The target is the crossover junction endodeoxyribonuclease RusA from Pandoraea.

Target sequence: MKSLSLELPMPPSANRIWRNGAGRNYRSAEYMRFIRAVSVAVVAAGAPTFGDKRLEVHIRLHPATRARQDIDNRVKACLDALTHAGVMDDDSQVDVLVVDRGPVVKGGKSIVRLAVFDPAAEAVEYLMRG

Starting minibinder: MKEVELWIRKGGRLMFYEFDFEDGKLTPLHPPDIPYSLREWSKEEEKEFEEFVKEIIKALEKKLREEEEQ

Predicted complex (target, then binder):
Amino acid sequence: MKSLSLELPMPPSANRIWRNGAGRNYRSAEYMRFIRAVSVAVVAAGAPTFGDKRLEVHIRLHPATRARQDIDNRVKACLDALTHAGVMDDDSQVDVLVVDRGPVVKGGKSIVRLAVFDPAAEAVEYLMRG
Amino acid sequence: MKEVELWIRKGGRLMFYEFDFEDGKLTPLHPPDIPYSLREWSKEEEKEFEEFVKEIIKALEKKLREEEEQ
Repeated sequence: MKSLSLELPMPPSANRIWRNGAGRNYRSAEYMRFIRAVSVAVVAAGAPTFGDKRLEVHIRLHPATRARQDIDNRVKACLDALTHAGVMDDDSQVDVLVVDRGPVVKGGKSIVRLAVFDPAAEAVEYLMRG
Repeated sequence: MKEVELWIRKGGRLMFYEFDFEDGKLTPLHPPDIPYSLREWSKEEEKEFEEFVKEIIKALEKKLREEEEQ
């Protein structure tokens, strides 16, 4: 498989993954909604998988507002959701991870691209939008 | 107006281009990005890549024009 590009909701920040209640930790509703949304997007893309291959991942975060936000605390939820959806087996497969901030988008979103990390392999790919 | 992403992996480097496609032409939306480069390239490699990209963009323009005619 060459590459996979997904348009996803904004991942929750790391401090919003867990809830503590009644002496127990459990996953938050916000996190579970994101997990489900990613699974739906993966199925719509044909349920692709990279198995256990070494990967390069690019995450472009489009915040909902111009307020300053850290870009690194949303990576965990994003990679968790991709693993849960079966795109990869484990986030330790990621050899190259690039995270950047894109322009503000109403409601926020993320664009995630995955491909096999093989620096010796040559590739040219294009995608139309619009 | 249509936007086109072009991704090139070559020589240990990943390059990312975004274009506007209008009137059969690709116009860059920004300077190319380099999400990663695992080694330095020689000046010769940089020059060879510049020529390679020109050929790729030209071929892409032709392909996109032909798709519009269908």

Every structure and outcome here is predicted by a model, and none has been tested experimentally.

## Step 1

We begin with K2R/I8S/E18L. On the binder's first strand, K2 rests on target M128 and I8 on target V124; on its second, E18 forms a salt bridge with target R129. The variant is predicted to bind far worse. The model cannot place it confidently, perhaps because both hydrophobic bulk and a charge pair are gone.

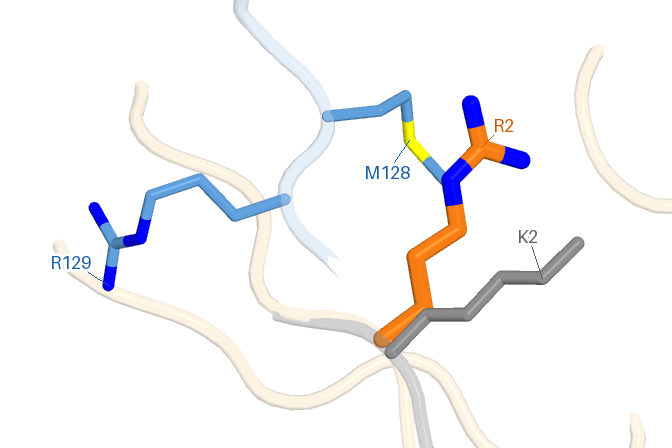
K2R overlaid on the earlier pose, with the old side chain gray, the new one orange, and target M128 and R129 blue. Throughout, dashed lines are the polar contacts of just the one model drawn; some don't hold up in repeat predictions, and the text doesn't count them.

## Step 2

Next comes E5D/F16W/D33P. First-strand E5 pairs with the backbone of target L127 and bridges to target R129. Second-strand F16 lies against target R60, which loop residue D33 only grazes.

Together, these replacements are expected to help greatly, and the variant becomes the parent sequence we build on. D5 keeps the pairing and salt bridge, P33 stays peripheral, and W16 spreads over target H58, I59, R60 and I111. The larger ring may contribute, though we cannot divide the credit.

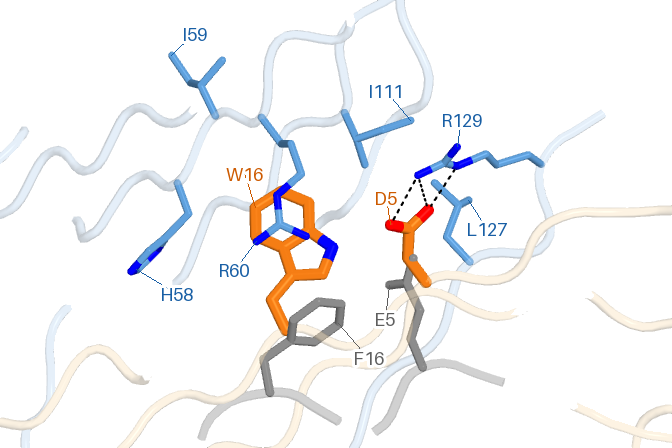
E5D/F16W with target H58, I59, R60, I111, L127 and R129.

## Step 3

W16F/P31D reverts that tryptophan and changes a loop proline with no lasting target contact. The prediction is much worse binding. F16 reaches target H58, R60 and I111 but misses I59, and D31 finds no partner. Reduced coverage could be responsible, as could a loosened loop.

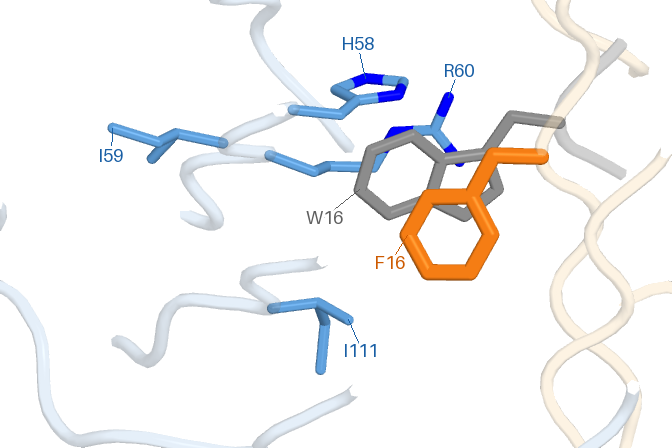
W16F with target H58, I59, R60 and I111.

## Step 4

W16E alone swaps the ring covering that same patch for an acid. This is expected to hurt badly. No reliable complex emerges, suggesting that a possible charge pair with target R60 cannot repay the lost packing.

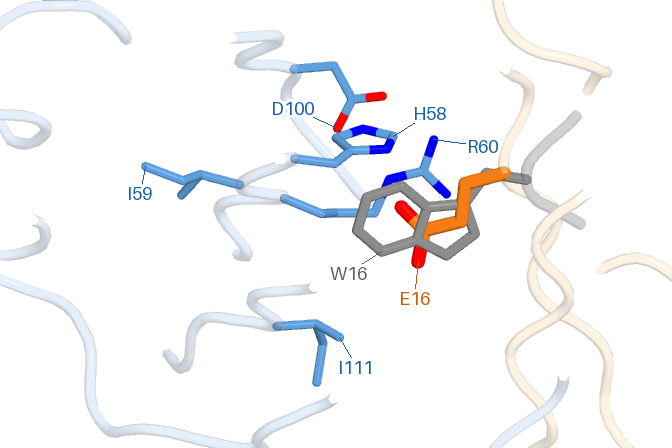
W16E with target H58, I59, R60, D100 and I111.

## Step 5

Now consider R9H/Y36W. Binder R9 bridges to target E56, near the like-charged R113, touches target A121 and pairs with the backbone of target A123. Fourth-strand Y36 sits on target V96 and V98. Predicted binding is far worse, and the binder's placement becomes uncertain. Histidine probably lacks arginine's reach and charge, while tryptophan may crowd its site.

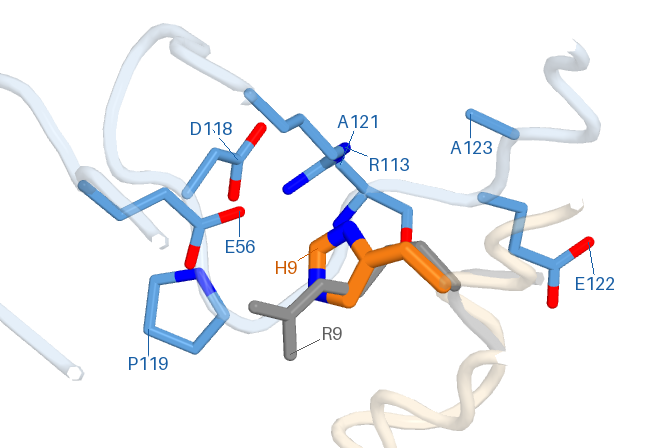
R9H overlaid on the earlier pose, with target E56, R113, D118, P119, A121, E122 and A123.

## Step 6

W16S/P35L removes the ring from the patch around target R60 and replaces a fourth-strand proline that has no stable contact. The pair is predicted to bind better, giving us a new parent sequence.

S16 hydrogen-bonds to target R60, L35 nestles against target H58 and V98, and binder W7 gains a hydrogen bond to that histidine. Tryptophan at 16 is therefore dispensable here, plausibly because these new interactions compensate.

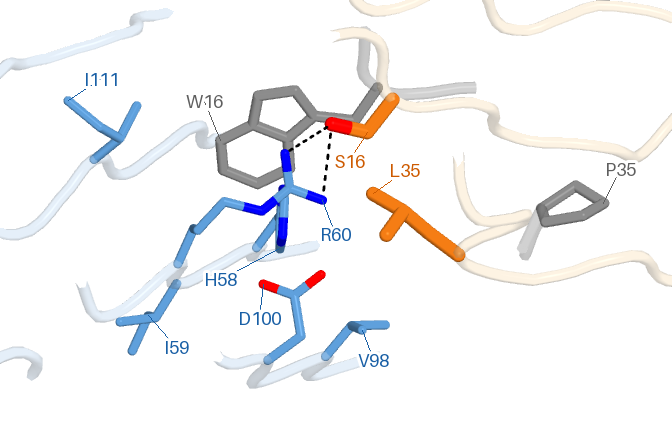
W16S/P35L with target H58, I59, R60, V98, D100 and I111.

## Step 7

I8L/K10I/L35V alters three contacts: I8 with target V124, K10's salt bridge with target E122, and L35 with target H58 and V98. The combination is expected to hurt substantially. All three keep their neighbours, but the salt bridge disappears and binder F52 leaves target V124. The lost charge is one possible cause, altered packing another.

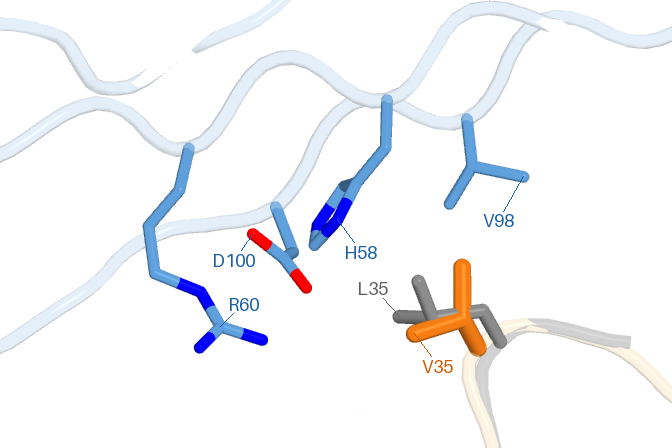
L35V with target H58, R60, V98 and D100.

## Step 8

Take E3S/L14E/I56T. Binder E3 holds target R129 through backbone and side chain, second-strand L14 leans on target R113, and helical I56 covers target V124. This variant is predicted to bind much worse.

The binder shifts: S3 and E14 make no lasting contacts, and W7 loses several, though T56 still meets target V124. Making two hydrophobic positions polar may help unseat it.

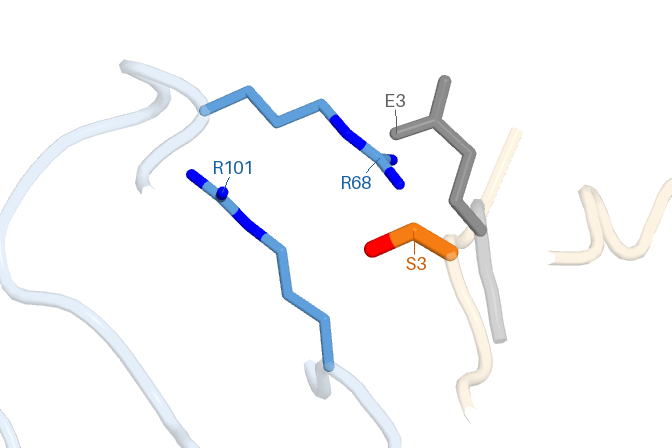
E3S, with the old binder overlaid on the new pose beside target R68 and R101.

## Step 9

K10P replaces the first-strand lysine paired with target E122. We get a prediction of far worse binding, with no dependable placement. Proline removes the charge and a backbone NH, and likely distorts the strand.

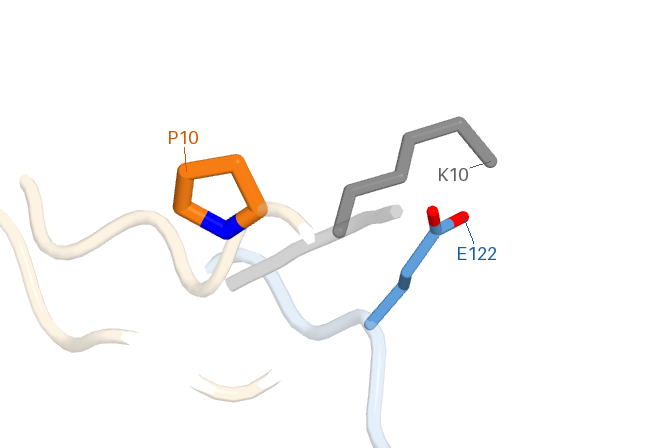
K10P with target E122.

## Step 10

What about L6H? This first-strand leucine only brushes target V124, E125 and Y126. The replacement is expected to hurt severely, leaving the complex poorly defined. Such light contacts don't explain that; L6 may instead support the binder's own fold.

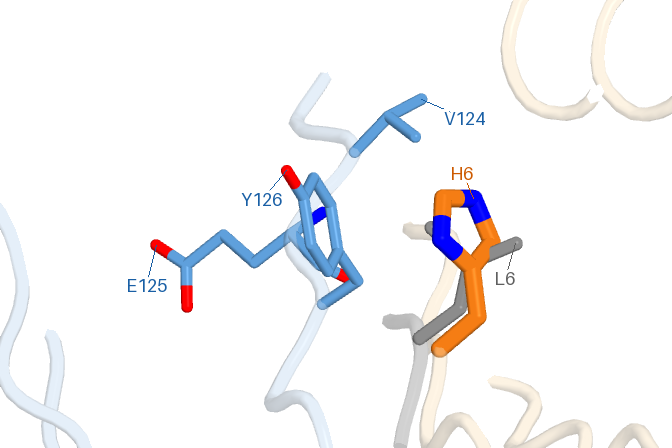
L6H with target V124, E125 and Y126.

## Step 11

L35F puts an aromatic ring where leucine meets target H58 and V98. Binding is predicted to be much worse. F35 keeps both neighbours and adds target D100, so touching more is no guarantee. The rigid ring may fit poorly beside that acid.

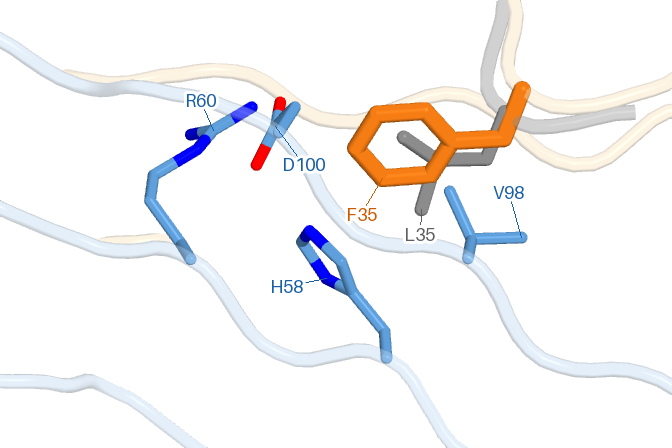
L35F with target H58, R60, V98 and D100.

## Step 12

L14V shortens the side chain lying against target R113. That is expected to hurt considerably. Although binder R9 picks up target A121, V14 loses its contact, suggesting that leucine's reach matters.

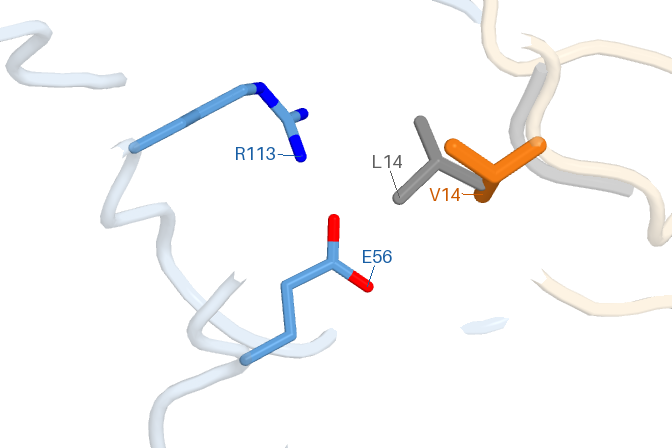
L14V with target E56 and R113.

## Step 13

G11R changes a loop glycine with no regular target partner. It is expected to help, and it joins the parent sequence. R11 has no such partner either, while E3 loses its salt bridge to target R129 and I8 its contact with target V124. The contacts leave this gain unexplained.

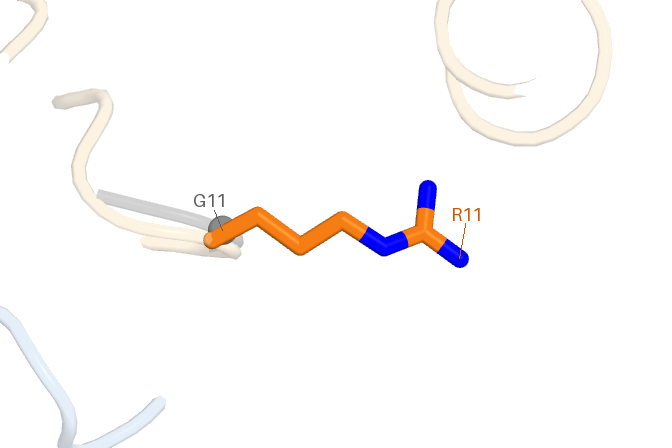
G11R, with no target residue close enough to draw.

## Step 14

In D5A/L38A, alanines replace D5, which holds target L127 and R129, and loop residue L38, which touches target P119. The result is predicted to bind far worse. The binder docks differently, with A5 paired to the backbone of target V99 and A38 disengaged. The original side chains may help specify where the strand attaches.

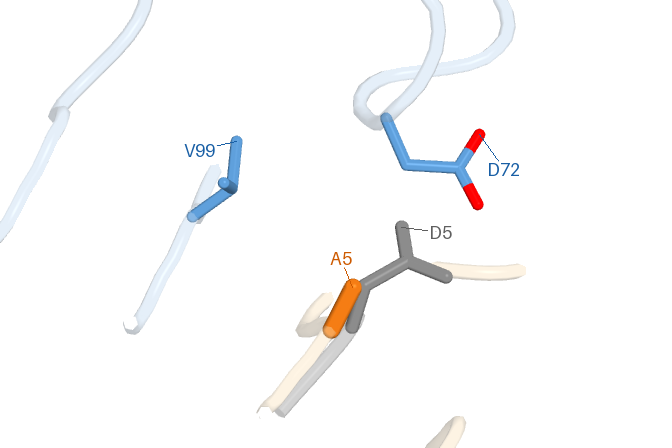
D5A, with the old binder overlaid on the new pose beside target D72 and V99.

## Step 15

F52E introduces an acid where the binder's helix touches target V124. Predicted binding is essentially unchanged, so the parent sequence keeps F52. E52 lets go of the target, while binder E3 regains its salt bridge to target R129. The ring's contact appears dispensable.

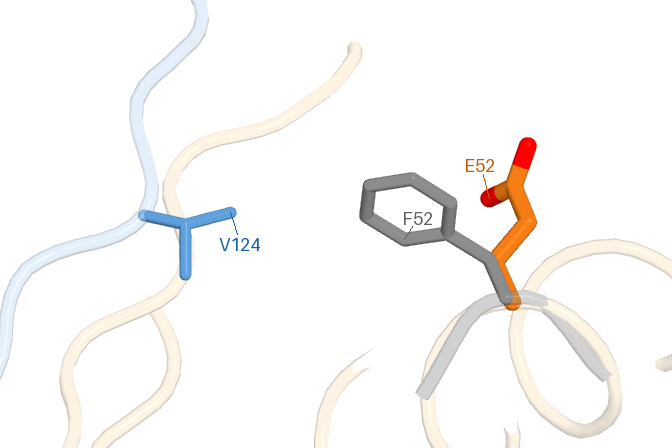
F52E with target V124.

## Step 16

D5E/L35V/F52E combines that replacement with a longer acid beside target L127 and R129 and a shorter side chain at target H58 and V98. This set is expected to hurt greatly.

E5 preserves its pairing and salt bridge, and E52 again disengages. V35 loses target H58, and binder W7 trades its hydrogen bond to that histidine for simple packing. Since F52E alone is neutral, suspicion falls on positions 5 and 35, or on the combination.

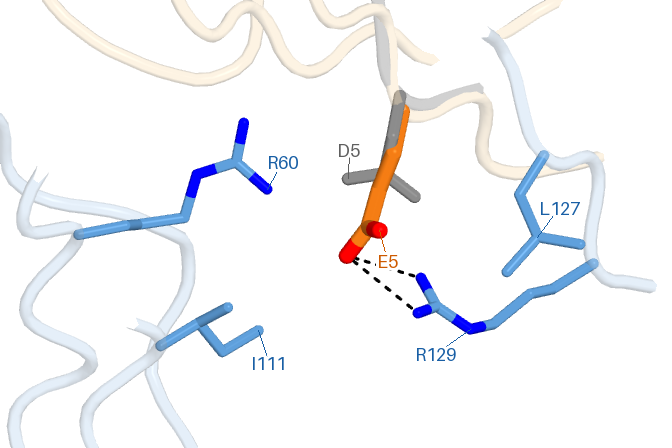
D5E, with the old binder overlaid on the new pose beside target R60, I111, L127 and R129.

## What this target wants

The best design comes from step 13. It carries E5D/G11R/F16S/D33P/P35L and is predicted to bind far better than the start, with a confidently modelled interface.

Final sequence: MKEVDLWIRKRGRLMSYEFDFEDGKLTPLHPPPILYSLREWSKEEEKEFEEFVKEIIKALEKKLREEEEQ

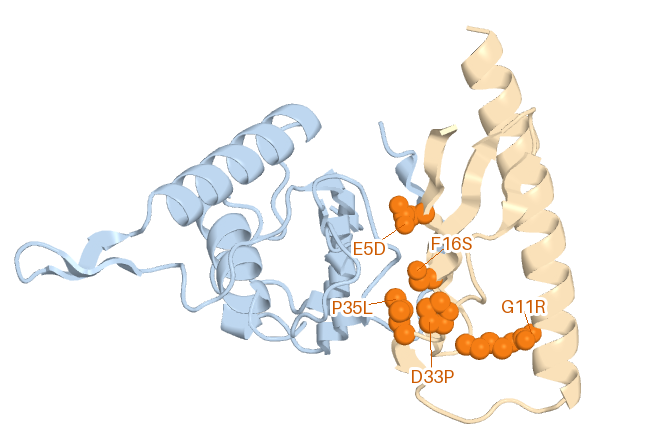
The final complex, with the target pale blue, the binder pale orange, and side chains that differ from the start as orange spheres.

The predictions favor a first strand whose positions 3, 5, 7 and 9 pair with the backbones of target R129, L127, E125 and A123. Along it, W7 supplies broad aromatic packing, and D5, R9 and K10 complement the charges of target R129, E56 and E122.

Beside this strand, they favor leucine at 14 against target R113, and leucine at 35 against target H58 and V98. With L35 present, a small hydrogen-bonding serine at 16 suits target R60. Binder Y36 hydrogen-bonds to target E56, while the helix lays hydrophobic I56, L60 and L64 over target V124, Y126 and M128. Arginine is preferred to glycine at 11, for unclear reasons.

Among single replacements, the predictions tolerate glutamate at 52 but argue against histidine at 6, proline at 10, valine at 14, glutamate at 16 and phenylalanine at 35.